# Fitting a minibinder to a surface of arginines and prolines

How do you grip a surface that puts positive charge right beside nonpolar rings? Arginines favor partners that can replace the water around them, while prolines, valine and tyrosine offer carbon surfaces to cover. This site presents both chemistries, spread over strands and loops, to an 88-residue helical minibinder.

Our target is a DUF3558 domain-containing protein from Lentzea guizhouensis: MAALTACAGPPAAPAPTPTSTVTTTSPRIDVAHDLTDVDVCALLTAADVKGPFVRPPAPFAGPGTCEFRAPTGLRLGLVITQRSYDDAKPLVLNGSEQVIDGHSTWWATGSDGTMTHCDMVVALTADHVLEVRAEQYPMDVVRIGSQTRVQVQSVLSRLPRK

Our starting binder is: NELKKVNVTDRQLEDLIEDIEWFLENIRELTPEMVDYMAAPLKRFYSEEVAERFRRGYEEKDYEELKAILREFLPDVKEYLRRQKAAQ

This is the structural model for those sequences.
């Protein structure tokens, strides 16, 4: 009886209801990407960050990572990580669900008074995600979320398809 | 010259130094968005007058004026970072 109204009875319950078991947690992944031998630094161009680049994009923590910097004050990090979407979501505190070009995305924005940031986890396969961290000197804090979404669209368009 | 005391991190100062160096090497390639970005730290560390001088230099395509401002700013930010690290 009470289980039938778990999400209604506790209206503070988040999107996955306790009675909505298992299957509602599967991420949406519309395009199966081939992640073998991906050069993450090739996934964005200078145009994508309203470039040019301050320095050539480069891994910051080994293979599967890249940092992009533009002389507009943007710092953007990309990481392809072997994790399921649900296991990676805790990397983004206070996040929300959205879908970017058919891929489940968990994301949040914030500010520390001098910089704004946008963090995302984007489902790529059943066991891989794209982690995104954008940081911008706070000249226009309201746009970092939409800006980062466009950059993720560019990444998804360049990832190899199976 | 002495910069105003500003609440900034070492990483923000390191990024600013890198950006000033990039501006100096590419002064003819600046965009309005880049100028707006750099005007903010010029205002915070020096004054509104210096920031406006930088914006006006860009509008007039006075590249030597832009470089002169940044050639003064670069060593001042480097010294600021050195002192901030030493105080930690």
């Amino acid at each position: 009886m009470a289980a039938l109204t778990a999400c209604a009875g506790p209206p503070a319950a988040p999107a996955p209801t306790p009675t909505s078991t298992v299957t509602t947690t599967s991420p949406r992944i519309d395009v199966a990407h081939d992640l073998t031998d991906v050069d993450v630094c090739a996934l964005l161009t200078a145009a994508d960050v309203k470039g040019p680049f301050v320095r050539p994009p480069a891994p910051f923590a080994g293979p599967g990572t890249c940092e992009f910097r533009a002389p507009t004050g943007l710092r953007l990090g990309l990481v392809i990580t072997q994790r399921s979407y649900d296991d990676a979501k805790p990397l983004v505190l206070n996040g929300s669900e959205q879908v970017i070009d058919g891929h489940s995305t968990w994301w949040a924005t914030g500010s520390d008074g001098t910089m704004t940031h946008c963090d995302m986890v984007v489902a790529l396969t059943a066991d891989h995600v794209l982690e995104v961290r954008a940081e911008q000197y706070p000249m226009d804090v309201v746009r970092i979320g939409s800006q980062t979404r466009v950059q993720v669209q560019s990444v998804l368009s360049r990832l190899p398809r199976k | 010259n002495e910069l105003k005391k500003v609440n900034v991190t070492d990483r923000q100062l390191e990024d600013l130094i890198e950006d000033i160096e990039w501006f100096l090497e590419n002064i003819r390639e600046l965009t309005p968005e880049m100028v707006d970005y750099m005007a903010a730290p010029l205002k915070r560390f020096y004054s509104e007058e210096v920031a406006e001088r930088f914006r006006r230099g860009y509008e007039e395509k006075d590249y030597e004026e832009l470089k002169a401002i940044l050639r003064e700013f670069l060593p001042d930010v480097k010294e600021y970072l050195r002192r901030q690290k030493a105080a930690q």

Every structure and binding outcome here is computed, not measured.

At the outset, the binder's first helix sets Arg11, Asp15, Glu18 and Asp19 against the target's charged residues. Binder Trp22, joined by Met34 and Tyr37 from the second helix, covers the area around target Pro71. Each candidate is made from the best design so far, the parent, and compared with it.

## E18S

We begin with binder Glu18, in the first helix, which rests against target Val54 and forms salt bridges with Arg55 and Arg69. With serine there, the candidate is predicted to bind much worse, and the parent stays. No reliable binding arrangement emerges, so we can only infer that serine is too short to reach those neighbors.

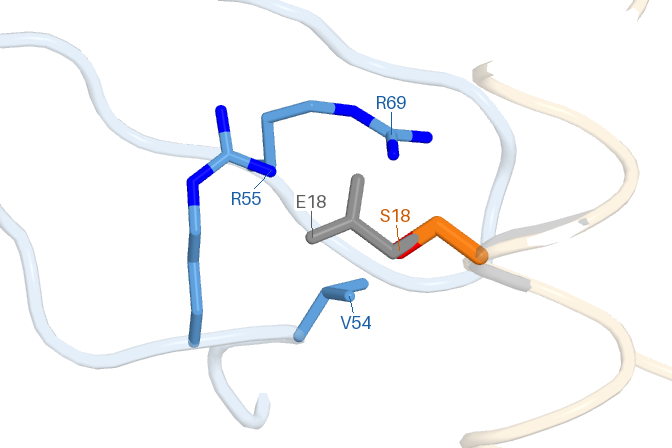
E18S overlaid on the parent's pose, with the old side chain gray, the new one orange, and target Val54, Arg55 and Arg69 blue. Each close-up shows one of several predicted models, with close polar atoms joined by dashes; some don't hold up in repeat predictions, and the text doesn't count them.

## N7P and P41N

Binder Asn7, in a loop, grazes target Thr114, and binder Pro41, in the second helix, grazes target Tyr137. Swap their identities, and predicted affinity is higher. This candidate becomes the parent.

Pro7 still only brushes Thr114, but Asn41 settles against Tyr137, and binder Asp15 gains a backbone hydrogen bond to target Arg69. Proline may steady the loop, and removing one may relax the helix. We cannot divide the credit.

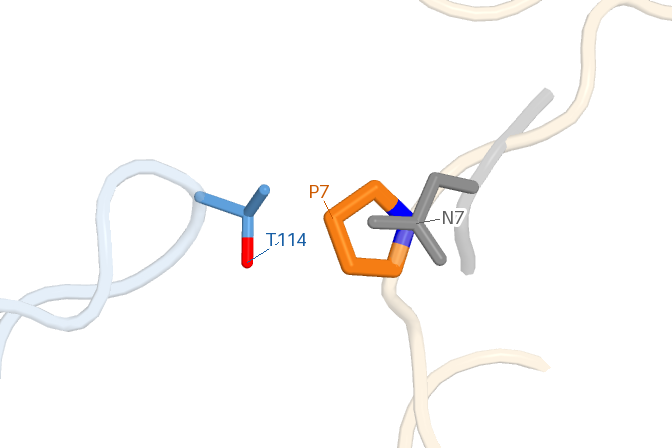
N7P beside target Thr114.

## F23W and E33Y

Binder Phe23, in the first helix, lies against target Pro71, while binder Glu33, in the second, just reaches target Thr72. With tryptophan and tyrosine in their places, predicted affinity is much lower, and we keep neither. The binder cannot be placed with confidence. Larger rings might crowd this target loop, but either substitution could be responsible.

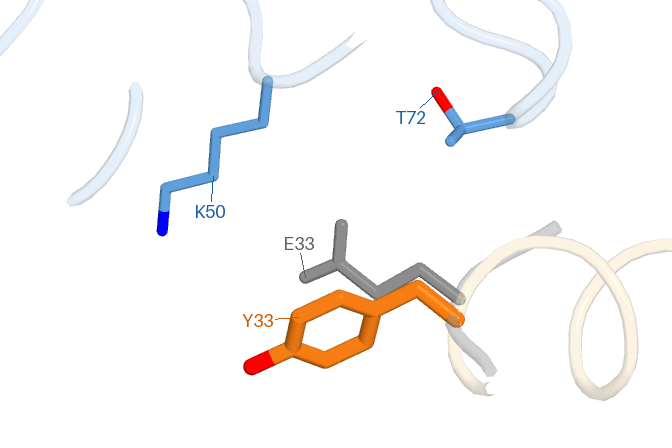
E33Y overlaid on the parent's pose, near target Lys50 and Thr72.

## Q12E

Binder Gln12, in the first helix, makes only light contact with target Met115. Glutamate keeps its shape and adds a negative charge. The candidate is predicted to bind much worse and is set aside.

The binder shifts, bringing Glu12 against target Tyr137. Binder Asp15 loses its salt bridge to target Arg69, and binder Glu18 and Phe23 leave target Val54 and Pro71, respectively. Perhaps the charge is poorly accommodated where the neutral amide sat.

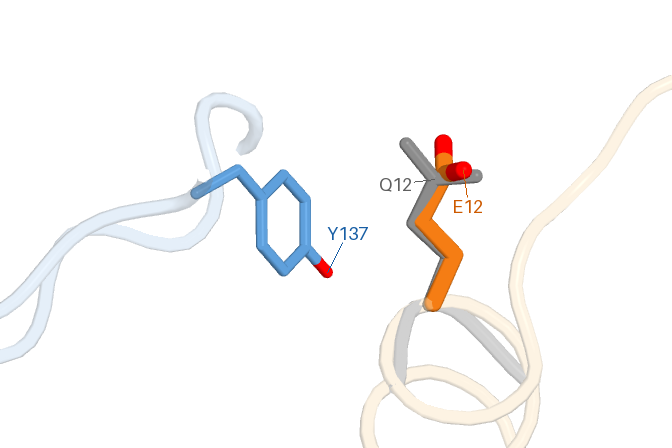
Q12E near target Tyr137, with the parent overlaid on the new pose.

## E18R and Y37L

Here we reverse the charge of binder Glu18, the partner of target Val54, Arg55 and Arg69. We also put leucine at binder Tyr37, which spans target Pro71, Thr72, Gly73, Tyr137 and Pro138. Predicted affinity is far lower, so the parent stands.

Arg18 keeps the Val54 contact but sits near the like charge of Arg55, and Leu37 holds only Thr72. Repulsion, lost ring contacts or both could explain this.

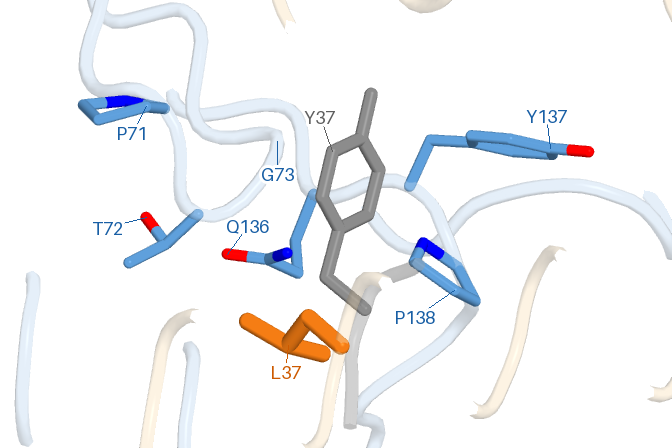
Y37L among target Pro71, Thr72, Gly73, Tyr137 and Pro138.

## E18R

Now take the charge reversal alone, again replacing the binder glutamate that bridges target Arg55 and Arg69. Predicted affinity is about the same, and the parent is retained.

Arg18 lies against Arg55 despite their like charges. Binder Asp15 gains a salt bridge to Arg55 and binder Tyr37 a hydrogen bond to Arg69, though some other contacts go. Given the serine result, length may matter more than charge here. We can also infer that Y37L, alone or in combination, causes the previous candidate's loss.

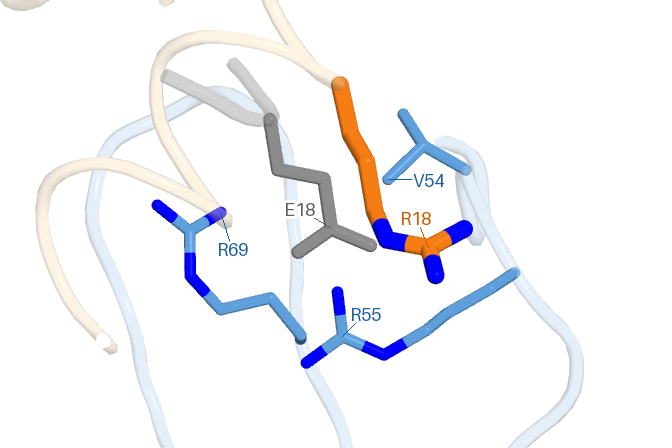
E18R with target Val54, Arg55 and Arg69.

## E33Y and N41S

In the binder's second helix, Glu33 skims target Thr72 and Asn41 leans on target Tyr137. A candidate with tyrosine and serine at these positions is predicted to bind much worse, and we drop it. Its placement is too uncertain to read contacts from. Both candidates carrying E33Y behave this way, which casts suspicion on the tyrosine without isolating it.

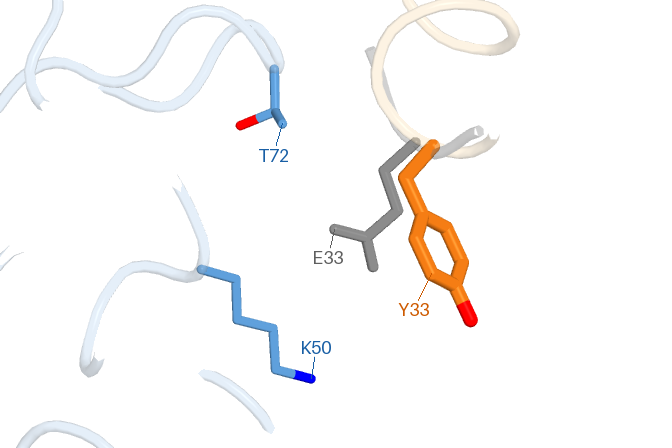
E33Y superimposed on the parent's pose, beside target Lys50 and Thr72.

## P7D

The binder's loop residue Pro7 has only a glancing contact with target Thr114. With aspartate, predicted affinity is much lower, so proline stays. Asp7 finds no lasting partner, and the binder docks differently. So faint a lost contact hardly explains the result; a change in loop shape or charge might.

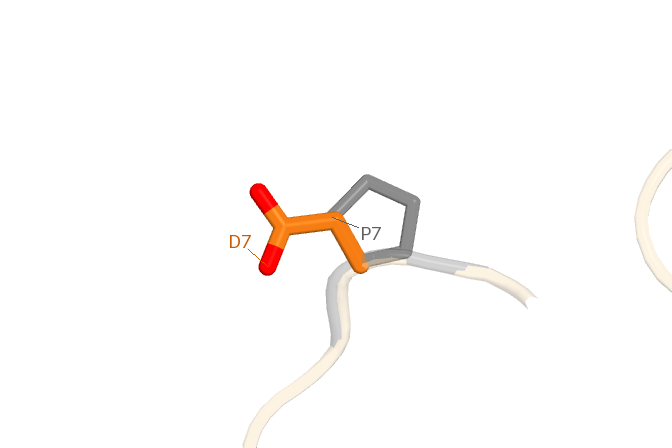
P7D, with the parent overlaid on the new pose and no target residue close enough to draw.

## N41K

Next, lysine replaces binder Asn41, which sits against target Tyr137. This candidate is predicted to bind far worse and is not kept. There is no dependable model of the complex, but a long, positive side chain may fit poorly where the compact, neutral asparagine and proline are accommodated.

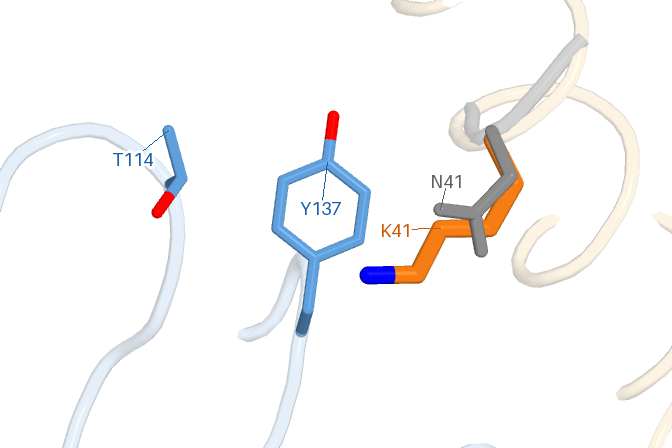
N41K overlaid on the parent's pose, near target Thr114 and Tyr137.

## R44K and G57A

Binder Arg44, in the second helix, lies along target Tyr137, while binder Gly57, in the third, has no persistent target contact. With lysine and alanine, respectively, predicted affinity is much lower, and the parent remains.

The binder sits differently, and neither new residue holds on to the target. Lysine lacks arginine's flat end group, and alanine could disturb the binder's own fold, but we cannot separate these possibilities.

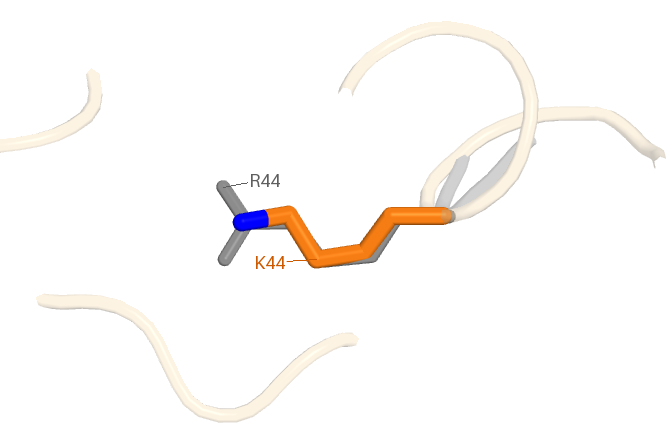
R44K, with the parent overlaid on the new pose and no target residue in drawing range.

## A40G and R44I

Binder Ala40, in the second helix, brushes target Tyr137 and Pro138. It becomes glycine, while binder Arg44, against Tyr137, becomes isoleucine. The candidate is predicted to bind about as well as the parent, which we keep.

Gly40 grazes Pro138, and Ile44 rests on target Thr114. That new contact may offset what is lost, and arginine appears to be dispensable.

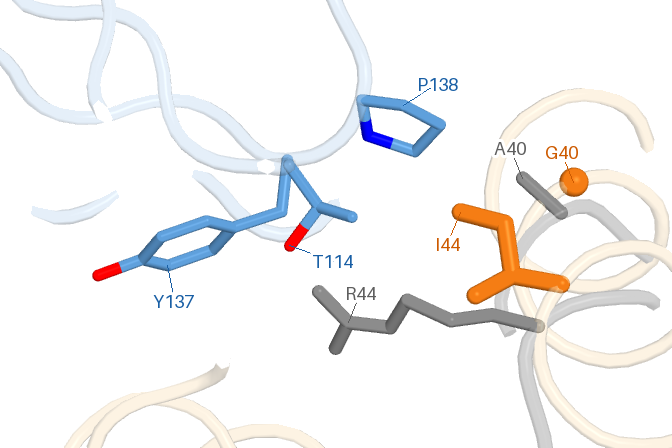
R44I and A40G with target Thr114, Tyr137 and Pro138.

## F23M and A40S

Methionine replaces binder Phe23, which covers target Pro71, and serine replaces binder Ala40, at the edge of target Tyr137 and Pro138. Predicted affinity is lower, and neither carries forward.

Ser40 makes fuller contact with Pro138, but Met23 scarcely reaches Pro71. Aromatic faces suit proline rings, so losing the phenyl ring is a plausible cause, though serine may contribute.

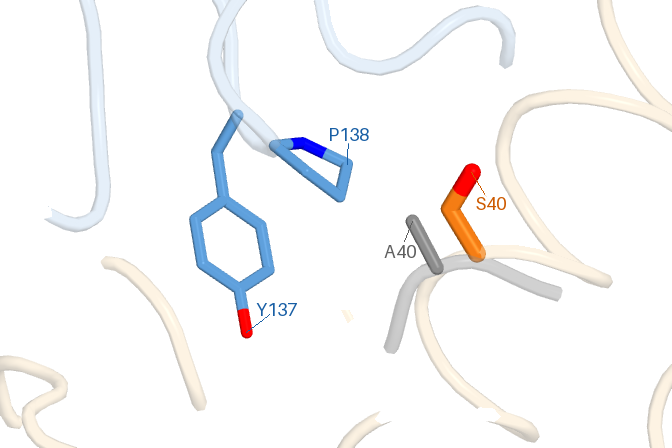
A40S beside target Tyr137 and Pro138.

## M34Y and Y37L

Binder Met34 contacts target Pro52 and Pro71, and binder Tyr37 stretches from target Pro71 to Pro138. Make them tyrosine and leucine, and the candidate is predicted to bind much worse. We stay with the parent.

Tyr34 now meets target Phe53, Val54 and Arg55, Leu37 moves to Val54, and binder Arg44 leaves target Tyr137. The second helix seems displaced, which fits a need for the ring at position 37, although the added bulk at 34 could matter too.

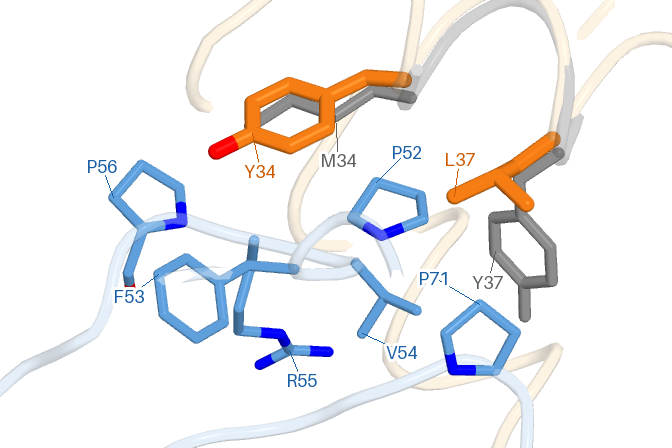
Y37L and M34Y near target Pro52, Phe53, Val54, Arg55 and Pro71, with the parent overlaid on the new pose.

## R44D and E60S

Binder Arg44, against target Tyr137, becomes aspartate, and binder Glu60, a third-helix residue with no regular target partner, becomes serine. Predicted affinity is essentially unchanged, and the parent stays.

Asp44 hydrogen-bonds to Tyr137, perhaps replacing one useful contact with another, while Ser60 remains unengaged. Such tolerance at position 44 makes G57A a suspect in the earlier loss, without proving it.

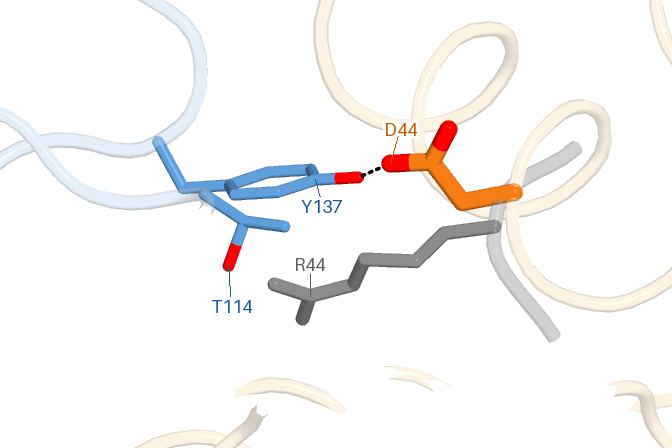
R44D with target Thr114 and Tyr137.

## D19N

Binder Asp19, in the first helix, forms a salt bridge with target Arg69 and touches Pro71. Asparagine keeps the size and removes the charge. This candidate is predicted to bind better and becomes the parent.

Asn19 hydrogen-bonds to Arg69 and to the backbone of target Ala70 and Pro71. An amide can donate hydrogen bonds as well as accept them, which may suit this spot. Elsewhere, binder Glu33 gains a salt bridge to target Lys50 and closer contact with Thr72, and binder Arg44 bonds to the backbone of target Thr114. Meanwhile binder Met34 loses target Pro52, and binder Tyr37 loses target Pro71 and Tyr137, so the gain may reflect a broader resettling.

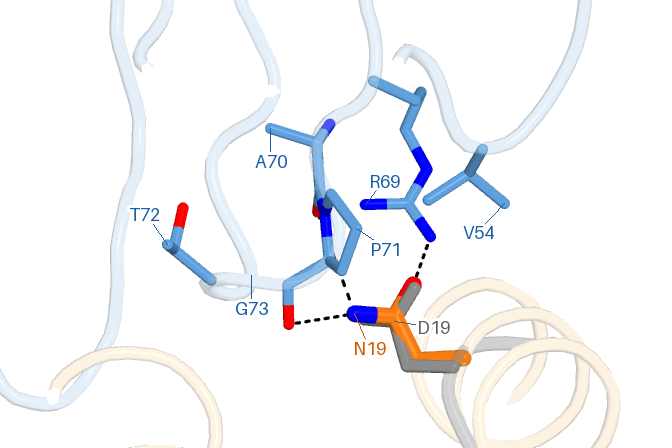
D19N among target Val54, Arg69, Ala70, Pro71, Thr72 and Gly73.

## D36N

The same acid-to-amide substitution now goes to binder Asp36, in the second helix, which lightly touches target Pro138. Predicted affinity hardly moves, and we keep the parent.

Asn36 is just as peripheral, which may be why charge matters little here. Notice that binder Asn19 loses its bonds to the backbone of target Ala70 and Pro71, so those bonds alone probably do not explain its advantage.

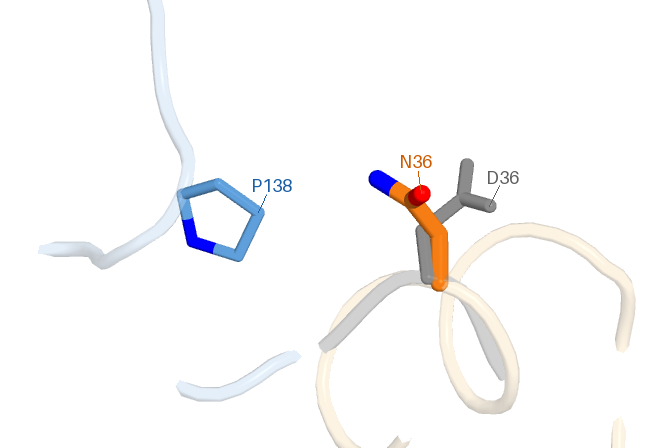
D36N beside target Pro138.

## F23Y

Tyrosine adds a hydroxyl to binder Phe23, the ring against target Pro71. The candidate is predicted to bind about equally well and does not replace the parent.

Tyr23 preserves the ring contact and hydrogen-bonds to the Pro71 backbone, while binder Asn19 again loses its bonds to the target backbone. The shared aromatic ring is probably what counts.

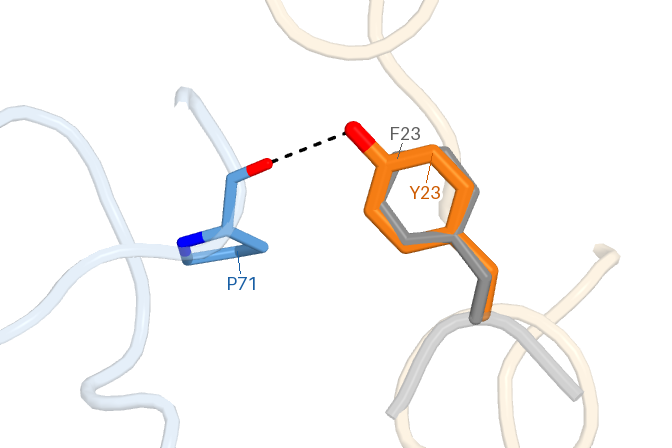
F23Y against target Pro71.

## E18R and M34K

Arginine replaces binder Glu18, which contacts target Val54 and pairs with Arg55 and Arg69. Lysine replaces binder Met34, which rests on target Pro71. Predicted affinity is lower, and the parent stands.

The binder takes a different position, with Arg18 disengaged and Lys34 just reaching target Leu93. Since E18R alone makes little difference in an earlier parent, we might suspect the charge placed at a nonpolar contact, but the combination could be responsible.

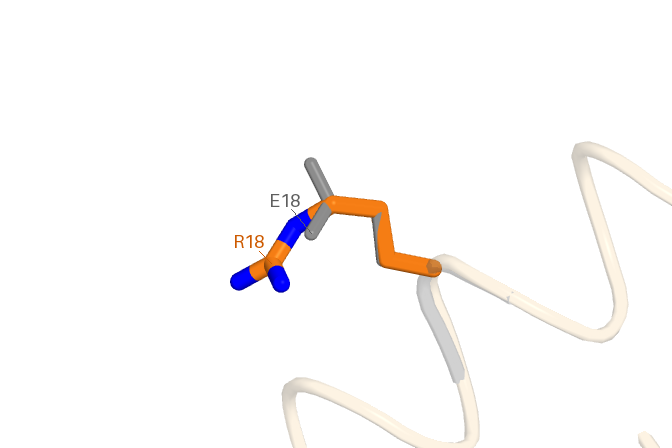
E18R, with the parent overlaid on the new pose and no target residue near enough to show.

## N7P, D19N and P41N together

The best design overall carries these three substitutions: NELKKVPVTDRQLEDLIENIEWFLENIRELTPEMVDYMAANLKRFYSEEVAERFRRGYEEKDYEELKAILREFLPDVKEYLRRQKAAQ

It is predicted to bind much better than the starting binder, and its interface is modelled with confidence.

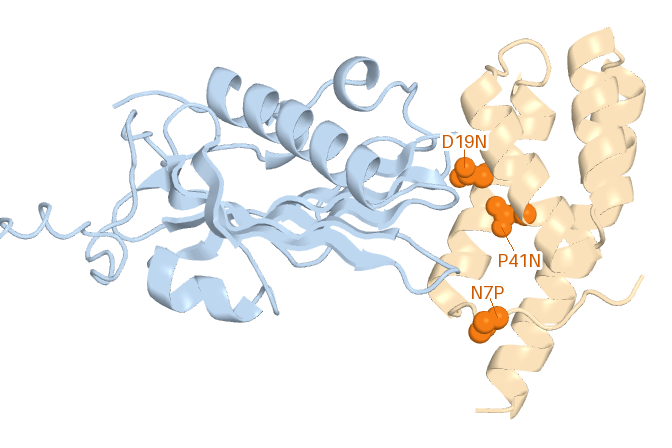
The whole final complex, with the target pale blue, the binder pale orange and the side chains changed by N7P, D19N and P41N as orange spheres.

So what does this target want? Along the binder's first helix, the predictions favor a mixture of charged and neutral polar groups. Arg11 pairs with target Glu135, and Asp15 with target Arg69 and Arg75, although neither binder position is varied here. Position 18 appears to need a long side chain. At 12 and 19, amides are favored over acids, so an arginine-rich site does not reward every negative charge.

Around the target's prolines, the predictions favor aromatic and nonpolar cover: the binder's untested Trp22, phenylalanine or tyrosine at 23, Met34 and Tyr37. Much of that evidence comes from paired substitutions. They also favor binder Pro7 together with Asn41, and retaining Glu33 near target Lys50, while binder positions 36 and 44 allow some variety.

On the binder, the single substitutions to avoid are serine at 18, acids at 7 or 12, and lysine at 41. Leucine at 37 is strongly suspect, and tyrosine at 33 and tyrosine or lysine at 34 call for caution. Even lightly contacting residues deserve care, because changing one can move the whole binder in the predicted complex.